Interviewer: The target is the transcriptional regulator PerR from Planctomycetota, with this sequence: MNKKTQKVKVDEIAEIRELLREYGVRATPARITVMQELRAANSPLSHSDLAEKLVPLGFDRATVFRNLNDLADAELISRAELGDHVWRFEAFDPDRPAGEKHPHFVCEACGNITCMEKLEFTPVSKRMTRAIGHITEILIKGLCNDCKAAGAV

The starting minibinder is: MSEIERKRNEIIKLMKEIAKEYGVKIKVKIYYSDDGYLVIFKSKKHDLDIFVNDKNKEFNISTEDEKIDKVFPLEITEELREFLKEVVKYYL

Computed backbone of the complex, before any changes:
Amino acid sequence: MNKKTQKVKVDEIAEIRELLREYGVRATPARITVMQELRAANSPLSHSDLAEKLVPLGFDRATVFRNLNDLADAELISRAELGDHVWRFEAFDPDRPAGEKHPHFVCEACGNITCMEKLEFTPVSKRMTRAIGHITEILIKGLCNDCKAAGAV
Amino acid sequence: MSEIERKRNEIIKLMKEIAKEYGVKIKVKIYYSDDGYLVIFKSKKHDLDIFVNDKNKEFNISTEDEKIDKVFPLEITEELREFLKEVVKYYL
């Protein structure tokens, strides 16, 4: 690991530690590791997904899941059930307002999930959403290109 | 009711009985996951976490301060009962 890569990793740990402190959450190794894995993930992770990565490092399944839910309850990470009775966890997008989730696409045929980080409301749509209330999740369903090409209906 | 849900309810019932026996107040919070259920028994001193593990067919038991970390078979054994009594009596 070169000097630049090591400095970036240390800066991330320090950033996470400060973020946890700001929200009044004790910065334990388990919580820092969970945050790092969620930030590195390309899609929302289930408890099983995280346990497969963290249990070999010495964290038990109860601790992993307890910390996931504590972090979500503190609004440090996103928790969502995307139609399949599986809770998934995701780091918040830093380019969005605090606590706002980006939309997700779910393929109705294969179940694959795509993060739609750049999808935004138009100004008119934003005004409409503020009049409705607090939107916690935006879910878009359809057929992904692979399933469409395979002839899925 | 599924087998794992029944085991979840059994461990909750057992913990409530033990807490009543020792005069310890507990609140129960339940989260479901793709591998089972996390049951958090919140108390004045510490929280006790019991993950009802459907994947490995076991109870994974820890405390919020991570000083306890034990694994038991997914059944209400005398060993499990005595362990939980000690935790409730001396730790919660």

Designer: All structures and binding effects here are computed predictions, with no experimental measurements behind them.

Interviewer: What does D69->R do in the binder's fifth strand?

Designer: Predicted affinity rises. The aspartate lies against target D60, putting like charges together. Arginine forms a salt bridge with D60 and a hydrogen bond to the backbone of target G58, while binder S62 gains a hydrogen bond to target T63. Turning repulsion into attraction is the likely benefit. This mutant becomes the reference, the design on which further mutations are made and judged.

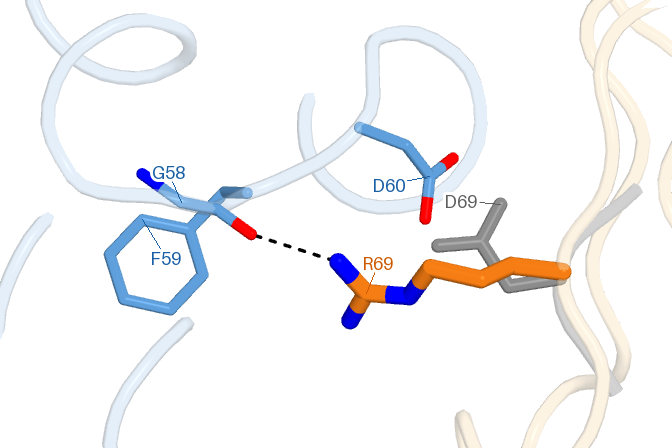
D69->R near target G58, F59 and D60, with the old side chain gray, the new one orange and target residues blue. In every panel, a dashed line is a polar contact in that particular model; some don't hold up in repeat predictions, and the text doesn't count them.

Interviewer: And E64->S, in a binder loop?

Designer: It ranks about the same, so E64 stays. Both glutamate and serine only graze target R66, which suggests the negative charge contributes little from this position.

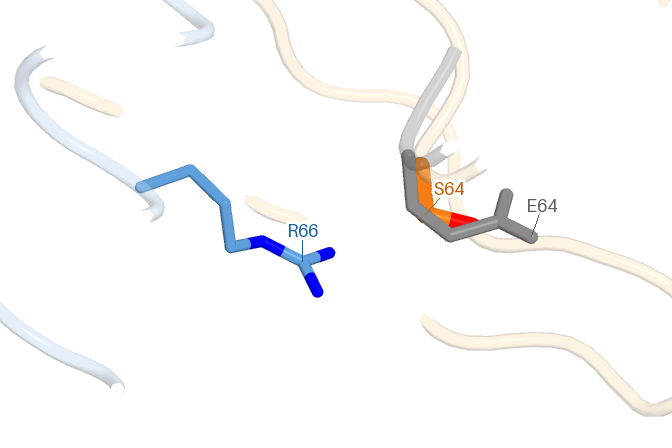
E64->S beside target R66.

Interviewer: How does the loop mutation D35->L fare?

Designer: The modelled interface improves. In the reference, the aspartate hydrogen-bonds to target H47, rests against S48 and forms a salt bridge with R61. Leucine gives up the polar contacts and lies against target H47 and S48, and neighbouring binder D34 gains a hydrogen bond to S48. Meanwhile, binder F51 loses contact with target R61 and F65, and binder K55 loses its salt bridge to target E52. The leucine's fit and a better placed D34 may outweigh those losses. L35 joins R69 in the reference.

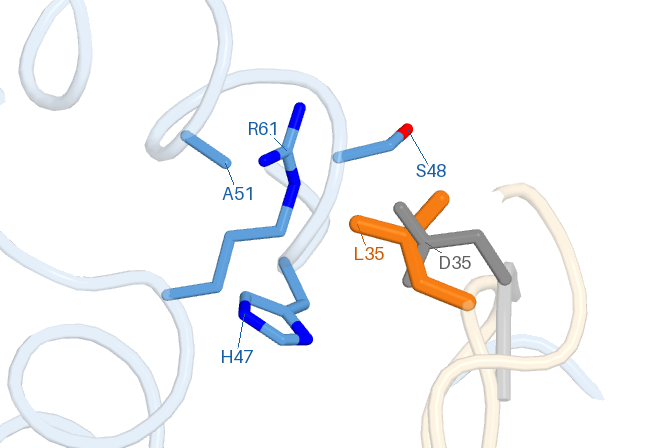
D35->L with target H47, S48, A51 and R61.

Interviewer: What about I40->D, in the second strand?

Designer: That mutant is a poorer predicted binder. Isoleucine leans on target R66, whereas aspartate makes no lasting contact with the target. The charges around R66 also rearrange: binder D47 loses its salt bridge, binder E66 gains one, and the positive binder K42 is no longer close. Arginine has a hydrocarbon stem as well as a charged tip, and losing nonpolar support for it may be the cost. I40 is kept.

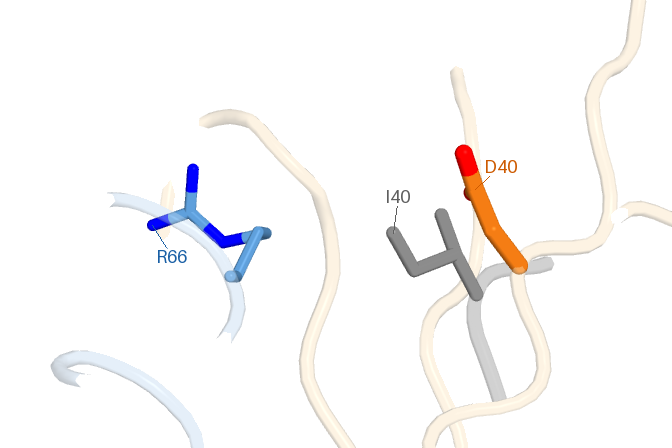
I40->D beside target R66.

Interviewer: What happens with E66->F, in a binder loop?

Designer: Predicted affinity is essentially unchanged. Phenylalanine sits against target T63, as glutamate does, so the ring finds no new partner. Binder K55 comes near the like charge of target R61, and binder R69 loses its hydrogen bond to target G58, with little net effect. The reference retains E66.

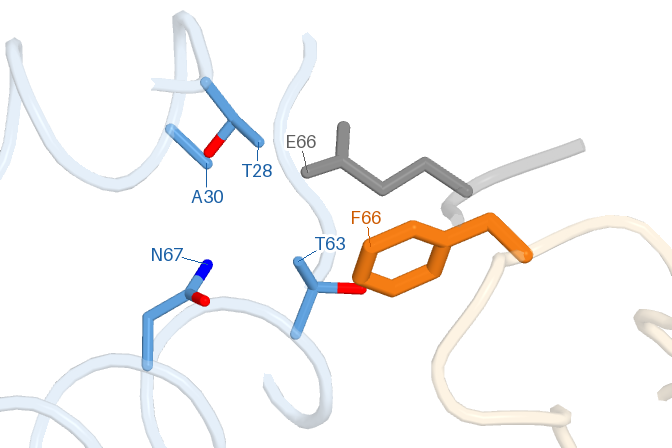
E66->F with target T28, A30, T63 and N67.

Interviewer: And F51->Y, in the third strand?

Designer: Predicted affinity falls sharply. Phenylalanine nestles against target H47 and A62. Tyrosine keeps those contacts and also touches target R61, as binder L35 now does, while binder R69 loses its bond to target G58. That bond also disappears with E66->F at no clear cost, so the contacts do not readily explain the drop. One possibility is that the added hydroxyl enters a snug site without a hydrogen-bond partner. F51 stays.

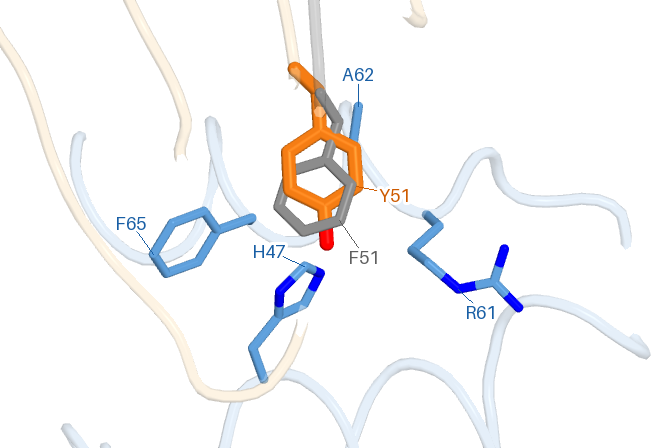
F51->Y among target H47, R61, A62 and F65.

Interviewer: What does N53->D do on that same strand?

Designer: It is expected to help. Asparagine only brushes target R61, but aspartate, nearly the same shape and negatively charged, forms a salt bridge with it. That pairing probably drives the gain. Nearby, binder N60 gains a hydrogen bond to target D60, and binder R69 trades its bond to target G58 for one to target T63. The reference now carries D53 along with L35 and R69.

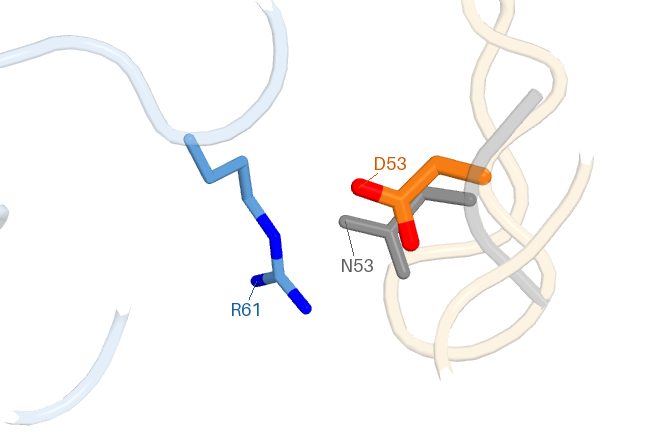
N53->D beside target R61.

Interviewer: How about Y32->K, in the first strand?

Designer: The ranking hardly moves. Tyrosine lies against target W87 and hydrogen-bonds to it, while lysine makes only glancing contact with target F65, H85 and W87. The tyrosine's contacts apparently matter less than their appearance suggests, but the mutation brings no gain and is not carried forward.

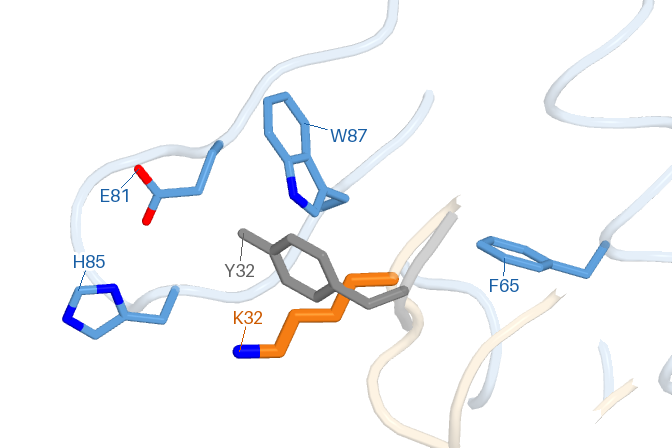
Y32->K with target F65, E81, H85 and W87.

Interviewer: And next door, Y31->H?

Designer: This is a comparable predicted binder. Both rings rest on target F65 and N69. Tyrosine hydrogen-bonds to target D73, and histidine bonds to target N69 instead. A ring with a polar group seems to serve in either form. Y31 remains.

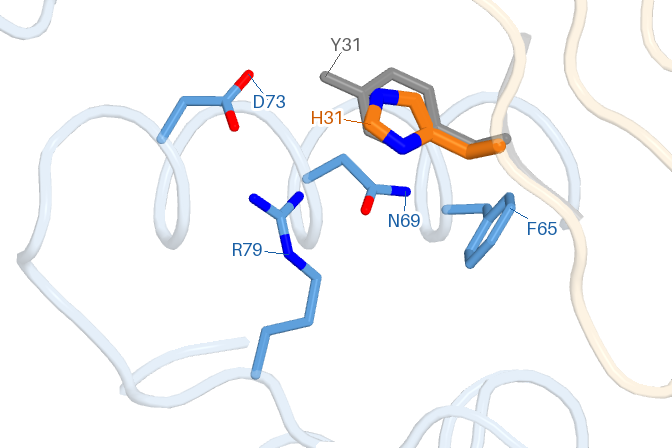
Y31->H with target F65, N69, D73 and R79.

Interviewer: What comes of D34->H, in the loop after that strand?

Designer: The modelled interface deteriorates severely. Aspartate hydrogen-bonds to target S46 and S48, including the S48 backbone, and fits against S48 and V86. With histidine, the binder cannot be placed reliably on the target, so there are no new contacts to interpret. A small carboxylate suits a cluster of hydroxyl and backbone donors, and a bulkier ring probably cannot reproduce that arrangement. D34 is kept.

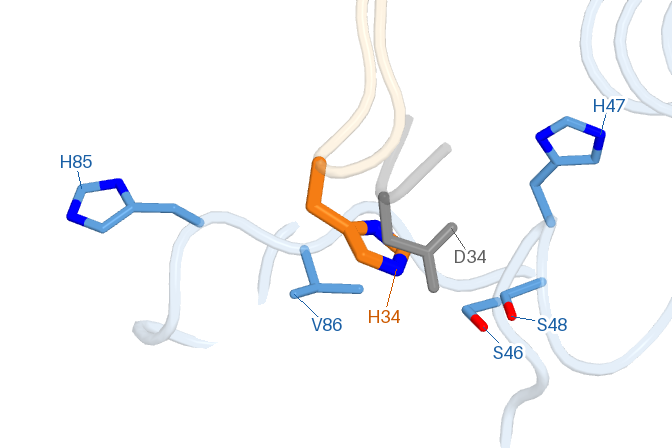
D34->H with target S46, H47, S48, H85 and V86.

Interviewer: Back at binder position 32, what does Y32->D do?

Designer: Predicted affinity stays about level. The hydrogen bond and close fit to target W87 go, and aspartate merely skims target F65 and W87. Since lysine behaves similarly, this position shows no evident preference for either charge. The reference keeps Y32.

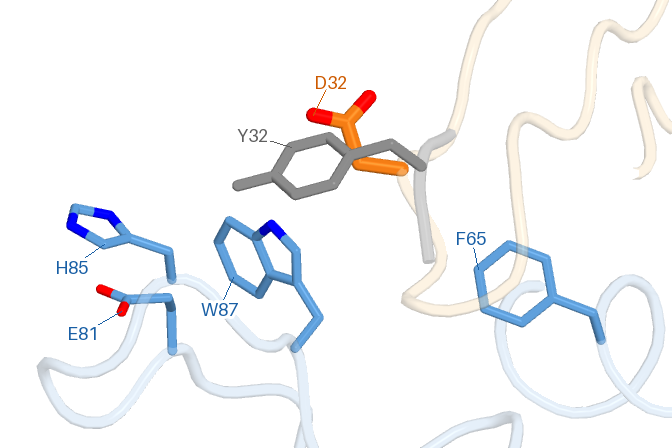
Y32->D near target F65, E81, H85 and W87.

Interviewer: And Y32->I?

Designer: It ranks alongside the reference, which stays as it is. Isoleucine preserves contact with target W87 but cannot make the tyrosine's hydrogen bond. It does no better than the charged replacements, suggesting that touching W87 from here adds little.

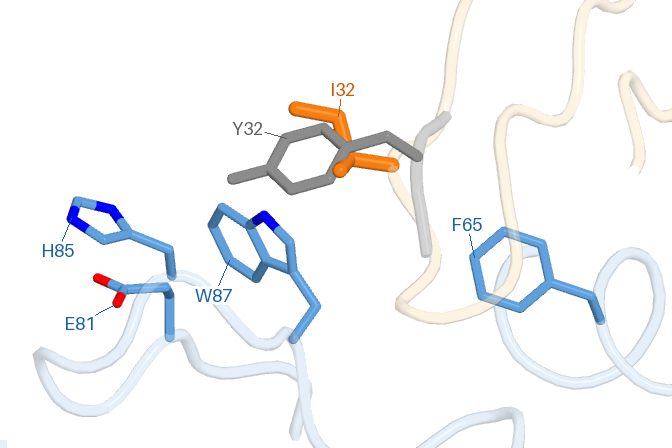
Y32->I alongside target F65, E81, H85 and W87.

Interviewer: How does D34->M fare?

Designer: It is a much poorer predicted binder. Methionine still reaches target V86, but the hydrogen bonds to target S46 and S48 vanish, along with the close fit to S48. Nonpolar contact seems unable to replace that polar network, even though leucine is favored at the very next binder position. D34 stays.

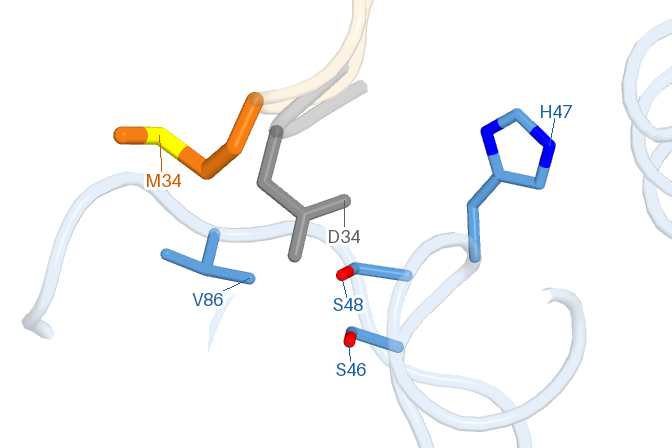
D34->M with target S46, H47, S48 and V86.

Interviewer: What about T63->V, in the binder's fourth strand?

Designer: It is expected neither to help nor to hurt. Neither threonine nor the similarly shaped valine keeps a consistent hold on the target. Binder E66 picks up a hydrogen bond and close contact with the target's own T63, without an evident benefit. The mutation is not adopted.

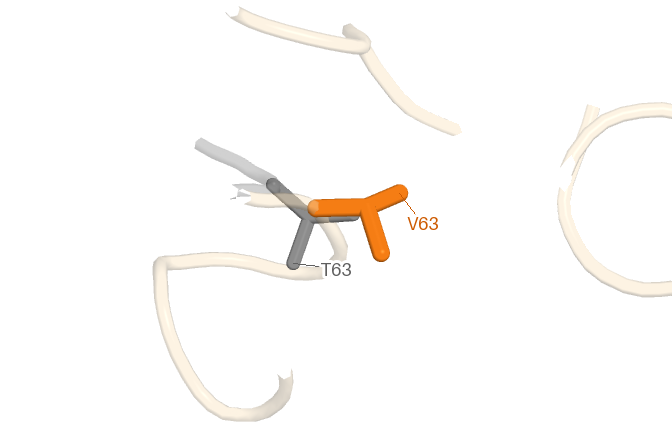
T63->V on the binder, with no target residue close enough to be drawn.

Interviewer: And the loop mutation K55->L?

Designer: There is no appreciable change in predicted affinity. Lysine and leucine both sit at the fringe of target R61. Removing a positive charge near an arginine might seem useful, but the encounter is probably too slight to matter. K55 remains.

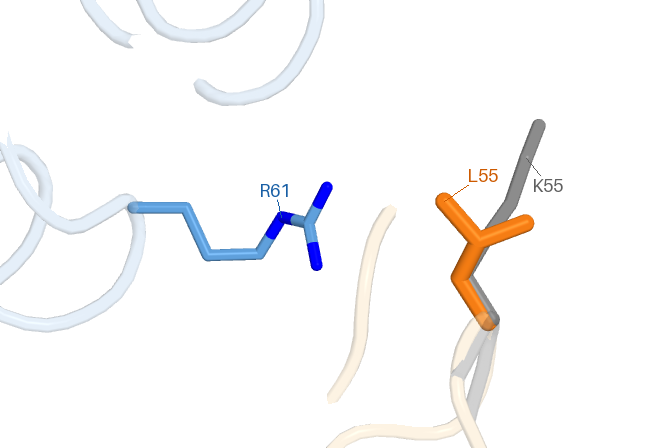
K55->L beside target R61.

Interviewer: What does D34->P do?

Designer: It ranks far lower and is not kept. The prediction gives no trustworthy bound arrangement to compare with the aspartate's contacts at target S46, S48 and V86. Proline's side chain cannot accept hydrogen bonds, and its ring may also distort the loop. Taken with histidine and methionine, the simplest inference is that all of them lose the aspartate's fit to the target serines.

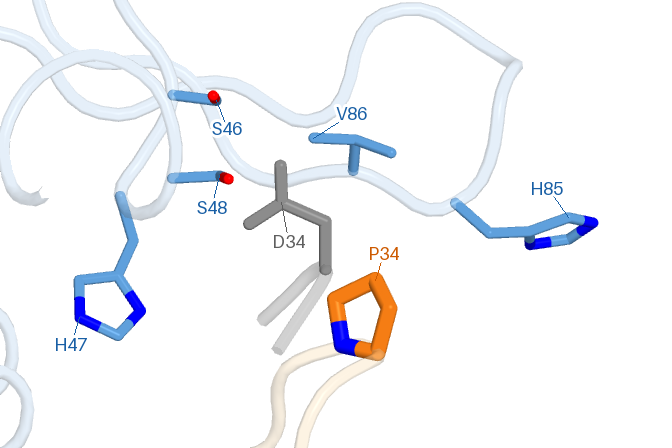
D34->P near target S46, H47, S48, H85 and V86.

Interviewer: Which design ranks highest overall?

Designer: The one combining D69->R, D35->L and N53->D. It is a far better predicted binder than the start, and its interface is modelled with confidence.

Its sequence is: MSEIERKRNEIIKLMKEIAKEYGVKIKVKIYYSDLGYLVIFKSKKHDLDIFVDDKNKEFNISTEDEKIRKVFPLEITEELREFLKEVVKYYL

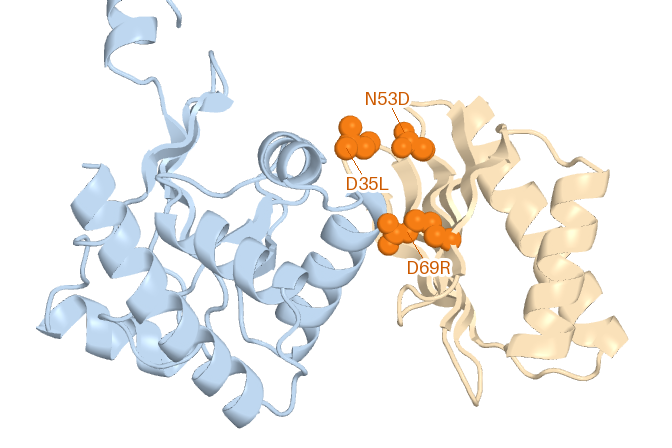
The whole final complex, with the target pale blue, the binder pale orange and the side chains that differ from the start as orange spheres.

Interviewer: So what does this target want from a binder?

Designer: The predictions most strongly favor keeping aspartate at binder position 34, to accept hydrogen bonds from target S46 and S48, and phenylalanine at 51, against target H47, A62 and F65. They also favor nonpolar side chains at binder positions 35 and 40: leucine against target H47 and S48, and isoleucine against target R66. The adjacent target charges D60 and R61 are best met with their opposites, arginine at binder position 69 and aspartate at 53.

Other contacts complete the modelled interface, though no mutant tests them directly. Binder D47 and D49 pair with target R66, binder K29 pairs with target D73, binder S33 hydrogen-bonds to target H47, and binder L38 covers target F65 and R66.

Interviewer: And what should a design avoid?

Designer: The predictions argue against replacing binder D34, adding a hydroxyl to F51, or placing aspartate at binder positions 35, 40 or 69. There is more freedom at binder position 32, and positions 31, 55, 63, 64 and 66 each tolerate the one alternative tried. Aspartate is favored at 34 and 53, where it meets hydrogen-bond donors or a positive partner, yet leucine outranks it at 35 despite a lost salt bridge. The predictions favor matching each side chain to its whole local surroundings, shape as well as charge.